Mutating an antibody Fv against a DUF721 domain-containing protein

The starting design was an antibody Fv modelled against a largely helical surface of a DUF721 domain-containing protein from Cytophagales. Its heavy chain (HC) covered a hydrophobic patch, and its light chain (LC) lay alongside on more polar ground. All structures and outcomes here were computed, so each verdict reflects a predicted interface and not a measured affinity.

Target sequence: MKRYSPDSTRRRNTTPLKEVFEELLDTYRLKDKFSEKTVIKEWDQLMGKTVASRTESLSVRQKILYVKIVSGPLKKEIMMNKSKVLTLIEDKYGKGVINDLVIL

Starting design: VH: EVKLEESGGGLVQPGGSMKLSCVASGITLSDYIVSWVRQSPEKGLEWVAEIREILKFPATHYAASVKGRFTISRDDSKSSVYLQMNNLRPEDTGIYYCTTRRIGGFKTDYWGQGTSLTVSS VL: DIVLTQSPASLAVSLGQRATISCRASESVELSGRNFLNWFQQRPGQPPKLLIYAASNLASGVPARFSGSGSGTDFSLNIHPMEEDDTAMYFCQQSKNFPKTFGGGTKLEIK

Numbering runs sequentially along each chain, and residues without an HC or LC label belong to the target. In the second HC loop, HC Ile54 rested on Met47 and Leu88, HC Leu55 reached among residues including Val51, Ile78 and Val85, and HC Lys56 formed a salt bridge with Glu77. The third HC loop met Leu88 and Asp91, while the LC loops gathered around Ser35, Lys92 and Tyr93. Each mutant was made from, and compared with, the best design so far, called the baseline.

The first mutant combined HC Phe57→Ser with LC Leu31→Asp. The phenylalanine had rested on Thr50, and the leucine against Lys92 and Tyr93. The modelled interface deteriorated, and no reliable binding pose emerged. Both mutations replaced a hydrophobic surface with a small polar group, so lost packing is a plausible cause, though neither can be blamed alone.

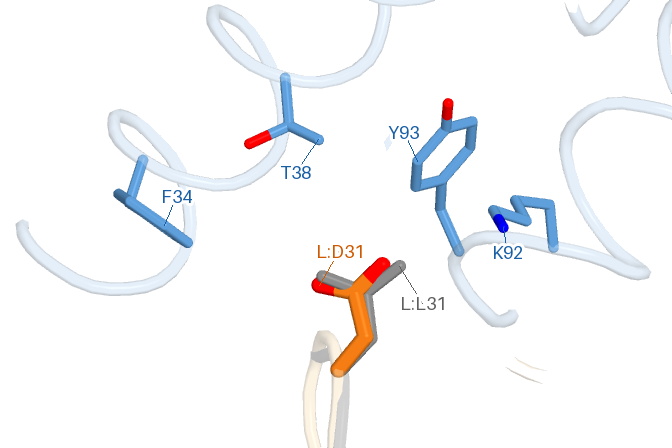
LC Leu31→Asp is overlaid on the earlier pose, with the old side chain gray, the new one orange, and target residues Phe34, Thr38, Lys92 and Tyr93 blue. Only one of the repeated predictions is pictured each time, with dashes for its possible hydrogen bonds; a bond that most other predictions lack is treated as absent in the text.

LC Arg34→Tyr changed a residue in the first LC loop that only grazed Glu90 and Asp91. The result was a poorer modelled interface, with the antibody's placement uncertain. The arginine may have offered a loose attraction to these acidic residues, but such faint contacts explain little.

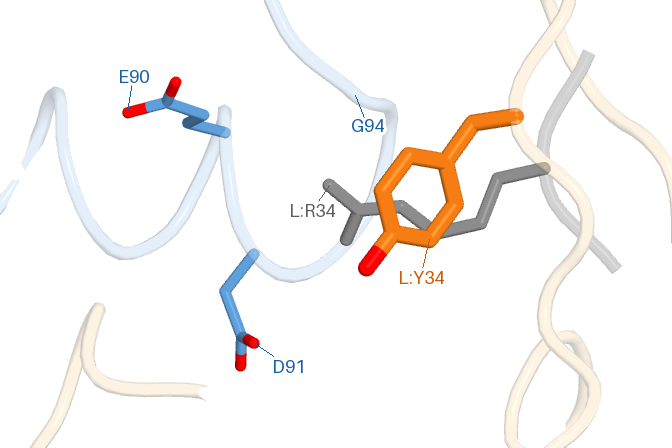
LC Arg34→Tyr is shown with target Glu90, Asp91 and Gly94.

In the third LC loop, LC Phe98→Trp enlarged an aromatic residue that had no consistent contact with the target. The modelled interface improved, and this mutant became the baseline. The tryptophan lay against Gln45, suggesting that its larger ring system spanned a gap that phenylalanine could not.

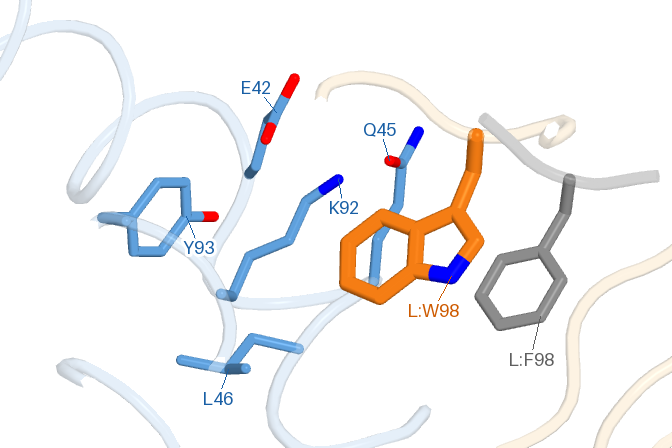
LC Phe98→Trp is shown with target Glu42, Gln45, Leu46, Lys92 and Tyr93.

HC Ile54→Asn altered the residue seated on Met47 and Leu88. The modelled interface deteriorated sharply, leaving no dependable pose. Asparagine is close to isoleucine in size, but its amide needs hydrogen-bond partners, which these hydrophobic neighbours were unlikely to supply.

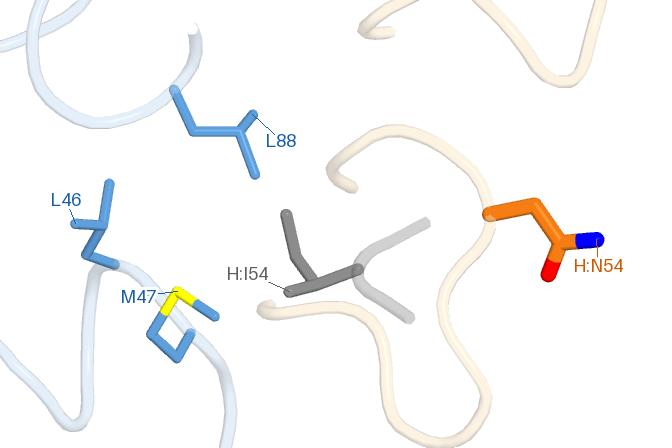
HC Ile54→Asn is overlaid on the earlier pose beside target Leu46, Met47 and Leu88.

Next came LC Lys96→Trp, at a third-loop position whose backbone hydrogen-bonded to Lys92. A large deterioration of the modelled interface followed, and the complex could not be placed with confidence. A backbone contact does not leave the side chain free to be anything. Here a rigid, bulky ring may have displaced the loop, or the positive charge may have been missed.

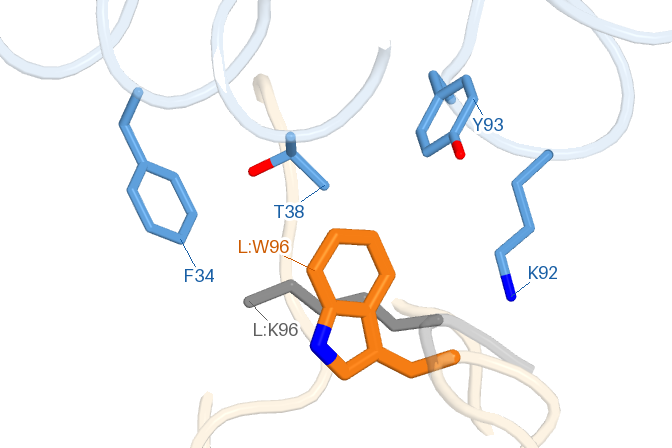
LC Lys96→Trp is shown with target Phe34, Thr38, Lys92 and Tyr93.

HC Gly104→Arg was paired with LC Arg34→His. The glycine, in the third HC loop, had made a backbone hydrogen bond to Asp91, while the LC arginine had brushed Glu90 and Asp91. Together they made the modelled interface much worse, with no trustworthy pose. Glycine permits tight turns and close approaches that a long side chain could disrupt, although the histidine may have contributed too.

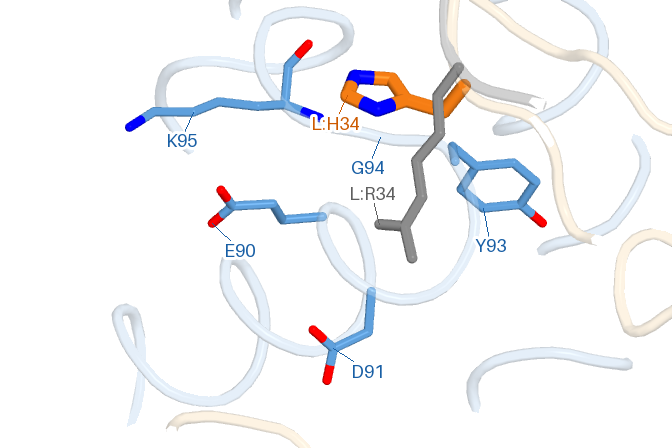
LC Arg34→His is shown with target Glu90, Asp91, Tyr93, Gly94 and Lys95.

Another mutant joined HC Ser30→Pro to HC Phe57→Asn. The serine's backbone, in the first HC loop, had bonded to Lys84, and the phenylalanine had covered Thr50. The modelled interface deteriorated severely, and the pose became uncertain. Proline could have strained the loop, and asparagine would have offered less packing surface. Both mutants lacking HC Phe57 had now fared badly, but each carried a second mutation.

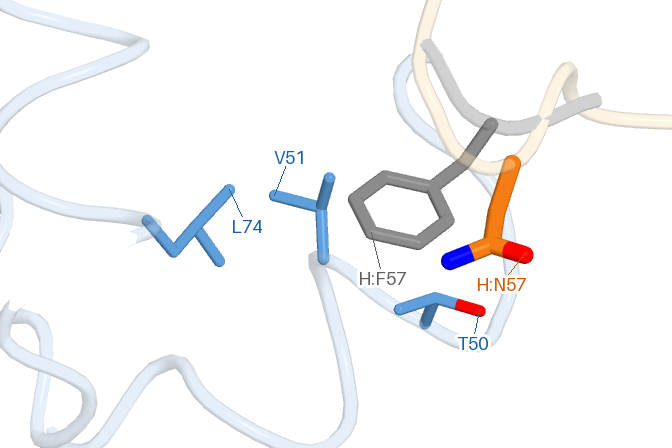
HC Phe57→Asn is overlaid on the earlier pose beside target Thr50, Val51 and Leu74.

HC Glu53→Asn and LC Lys96→Arg were then tried together. In the baseline, the second-loop glutamate only skimmed Lys84, and the LC lysine held its backbone bond to Lys92. The pair improved the modelled interface, and both were carried forward. HC Asn53 still made only slight contact with Lys84, while LC Arg96 lightly touched Glu42 and Lys92. Unlike tryptophan, arginine kept a flexible, positive side chain, which may have suited Glu42. The contacts were too faint to settle the reason or divide the credit.

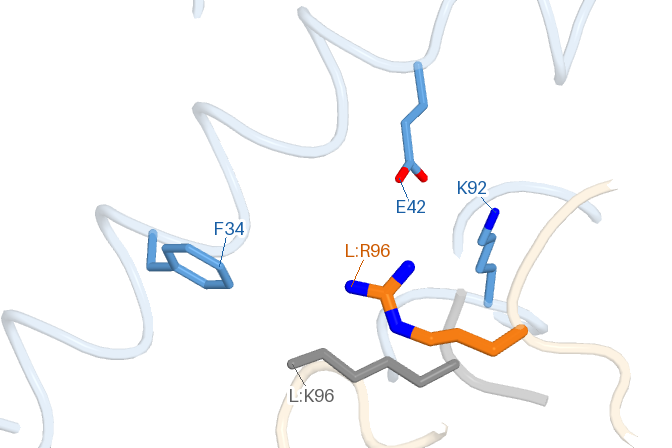
LC Lys96→Arg is shown with target Phe34, Glu42 and Lys92.

HC Leu55→Arg replaced a leucine that now nestled against Glu77 and Ile78. The modelled interface deteriorated greatly, and no convincing pose remained. Although arginine could in principle pair with Glu77, the site probably called for leucine's compact hydrophobic shape against Ile78.

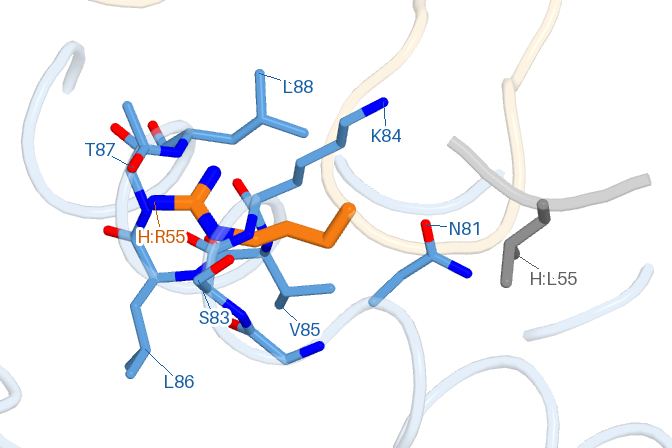
HC Leu55→Arg is overlaid on the earlier pose beside the target stretch from Asn81 to Leu88.

In the first LC loop, LC Ser32→Lys changed a residue that hydrogen-bonded to Ser35. This worsened the modelled interface. The lysine formed a salt bridge with the target's Asp32 and leaned on Val97, but it also came near the positive Lys63. Repulsion and the loss of the serine's hydrogen bond may have outweighed the new salt bridge.

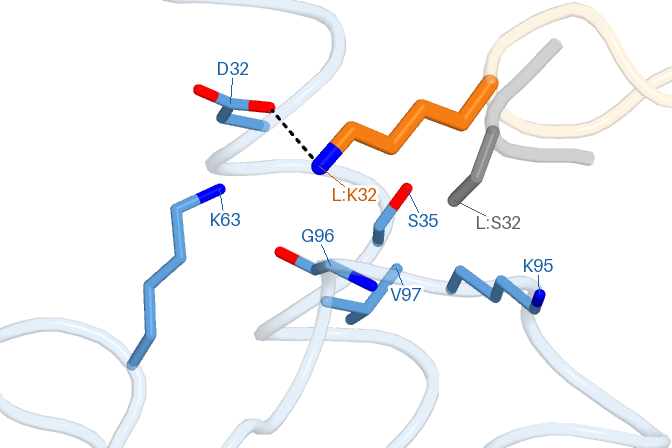
LC Ser32→Lys is shown with the earlier binder overlaid on the new pose, near target Asp32, Ser35, Lys63 and Val97.

LC Arg34→Tyr was tried again on the current baseline, where the arginine hydrogen-bonded to the backbone of Asp91 and lay against Gly94. This time the modelled interface improved, and the mutation was kept. The tyrosine itself had no stable target contact, but LC Leu31 gained packing against Ser35 and LC Trp98 against Glu42. The benefit may therefore have come from the LC settling differently. Three mutations had been adopted since the earlier attempt, and the reversal suggests that a mutation's value depends on the design that receives it.

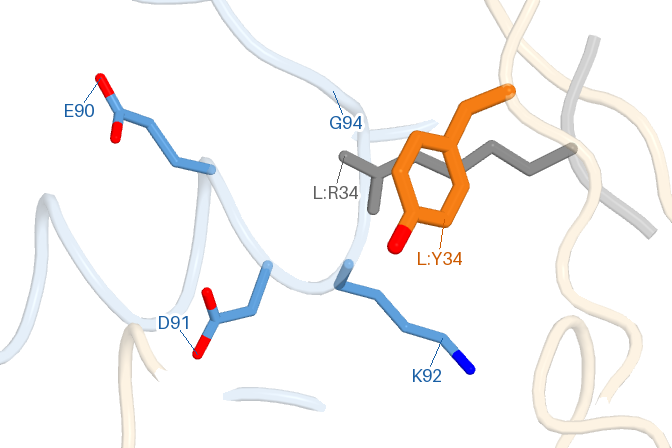
LC Arg34→Tyr is shown with target Glu90, Asp91, Lys92 and Gly94.

HC Leu55→Ile exchanged the leucine against Glu77 and Ile78 for its isomer. The modelled interface suffered a steep deterioration, with no reliable pose. Isoleucine branches closer to the backbone, which may have spoiled either the fit or the loop's conformation. Taken with the arginine result, this suggests that shape mattered here as well as hydrophobicity.

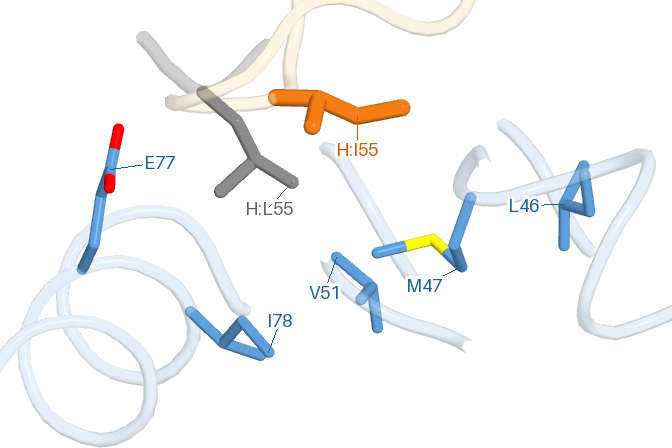
HC Leu55→Ile is overlaid on the earlier pose beside target Leu46, Met47, Val51, Glu77 and Ile78.

LC Ser95→Asn lengthened a third-loop residue whose backbone bonded to Lys92. The modelled interface became far worse. That bond survived, but LC Trp98 lost its packing against Glu42. The larger side chain may have nudged the loop, though so modest a change in contacts does not fully explain the size of the decline.

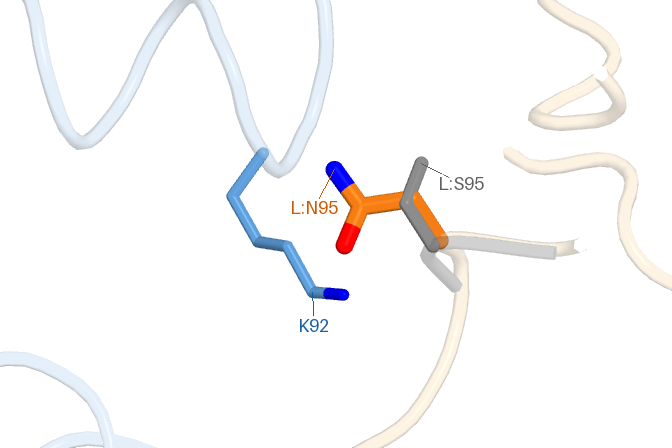
LC Ser95→Asn is shown with target Lys92.

HC Ile54→Val trimmed one carbon from a side chain then touching Met47, Lys84 and Leu88. The modelled interface deteriorated heavily, and the antibody had no well-defined placement. Since both a polar replacement and a smaller hydrophobic one had fared poorly, the position seemed to need isoleucine's full nonpolar volume.

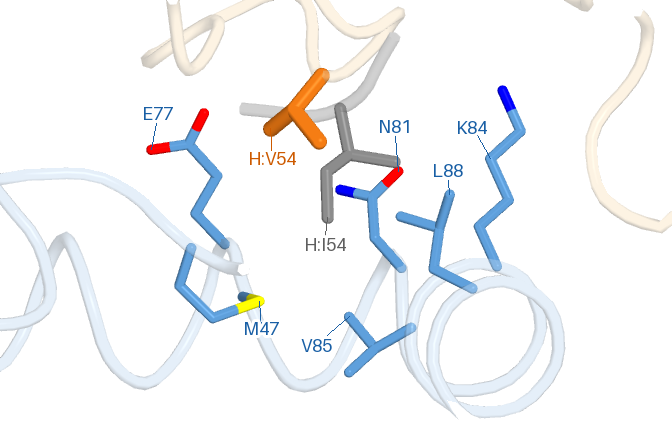
HC Ile54→Val is overlaid on the earlier pose beside target Met47, Glu77, Asn81, Lys84, Val85 and Leu88.

In the third HC loop, HC Phe106→Lys put a positive charge where a ring had rested on Asp91. The modelled interface deteriorated. The lysine found no lasting partner on the target, not even that aspartate. LC Phe36 gained contact with Tyr93, but HC Ile103 lost its packing on Lys84, HC Gly104 its bond to Asp91, and LC Ser32 its bond to the Tyr93 backbone. Such scattered losses suggest that the ring had helped to position the surrounding loops.

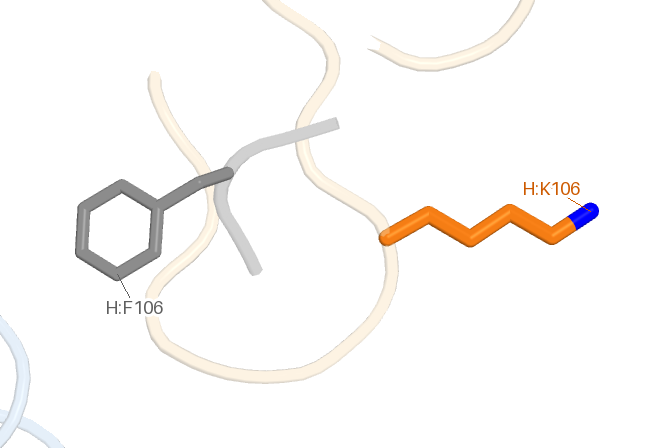
HC Phe106→Lys is shown with the earlier binder overlaid on the new pose and no target residue near enough to draw.

HC Arg52→Tyr replaced a second-loop residue that hydrogen-bonded to the backbones of Gln45 and Leu46 and lay against Leu88. The modelled interface improved, giving a new baseline. Tyrosine kept the Leu88 contact without those hydrogen bonds. Elsewhere, LC Phe36 gained packing against Tyr93, and the framework residue HC His61 lost its packing against Gln45. A neutral ring may have been easier to bury beside Leu88 than a charged group, though the contacts alone do not account for the gain.

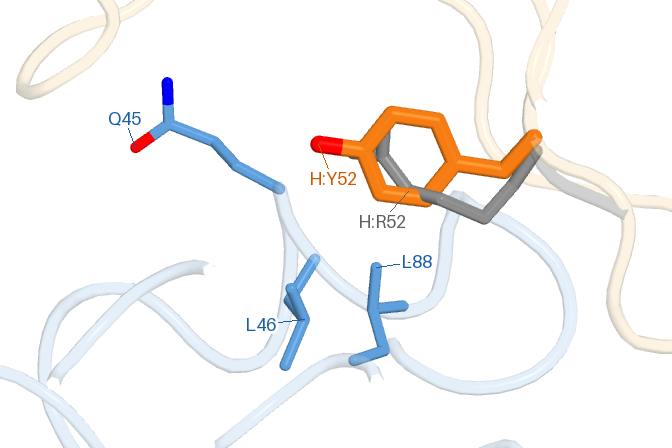
HC Arg52→Tyr is shown with target Gln45, Leu46 and Leu88.

HC Ser30→Ile placed a branched hydrophobic side chain where the backbone bonded to Lys84. The modelled interface was essentially unchanged, and the baseline kept its serine. The backbone bond persisted in the mutant, while LC Phe36 lost contact with Tyr93. This position probably tolerated the exchange because it met the target through its main chain.

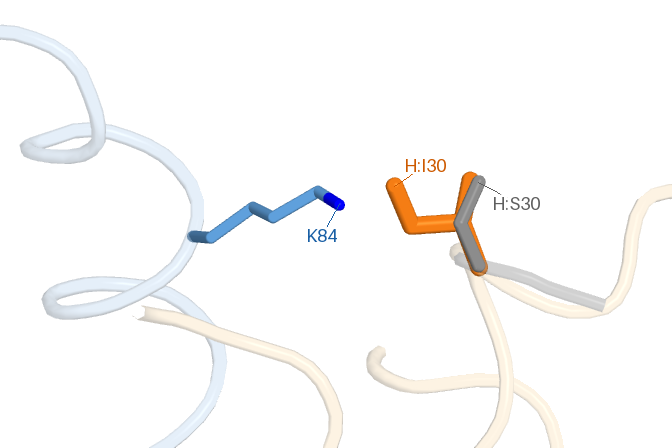
HC Ser30→Ile is shown with target Lys84.

The best design overall was the baseline established by HC Arg52→Tyr, which also carried HC Glu53→Asn, LC Arg34→Tyr, LC Lys96→Arg and LC Phe98→Trp. Its modelled interface was greatly improved over the start and was predicted with confidence.

Final design: VH: EVKLEESGGGLVQPGGSMKLSCVASGITLSDYIVSWVRQSPEKGLEWVAEIYNILKFPATHYAASVKGRFTISRDDSKSSVYLQMNNLRPEDTGIYYCTTRRIGGFKTDYWGQGTSLTVSS VL: DIVLTQSPASLAVSLGQRATISCRASESVELSGYNFLNWFQQRPGQPPKLLIYAASNLASGVPARFSGSGSGTDFSLNIHPMEEDDTAMYFCQQSRNWPKTFGGGTKLEIK

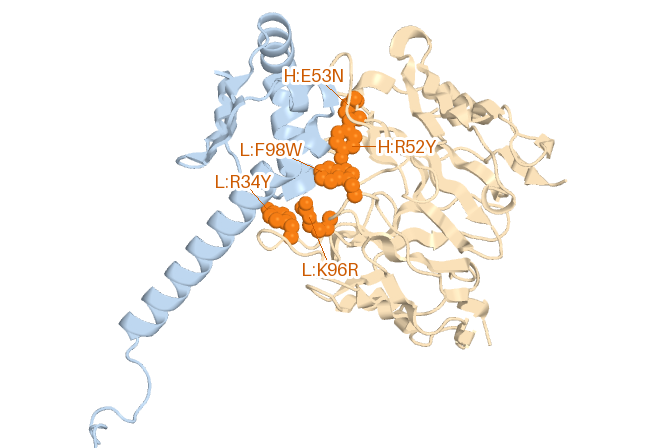
The final complex is shown with the target pale blue, the binder pale orange, and the side chains that differ from the start as orange spheres.

Against this target, the predictions favored closely fitted hydrophobic side chains on the HC: Ile54 against the target's Lys84, Val85 and Leu88, HC Leu55 against Glu77 and Ile78, and HC Tyr52 joining HC Ile33 and HC Ile103 around Leu88. In the final model, Asp91 was held by a salt bridge from HC Arg101, the backbone of HC Gly104 and the ring of HC Phe106. Keeping HC Gly104, and HC Phe57 on Thr50, also looked preferable, although both were changed only in double mutants.

On the LC, the predictions favored a large aromatic, LC Trp98, across Glu42, Gln45, Leu46 and Lys92, and a flexible positive residue, LC Arg96, which finally formed a salt bridge with Glu42. Small side chains suited LC Ser32 and LC Ser95, while LC Leu31 and LC Phe36 supplied packing around Tyr93. LC Tyr34, which ended up against Gly94, helped only after other mutations were in place. The predictions disfavored shrinking or reshaping the hydrophobic pair HC Ile54 and HC Leu55, enlarging those two LC serines, and trading a fitted contact for a charge merely because an opposite charge lay nearby.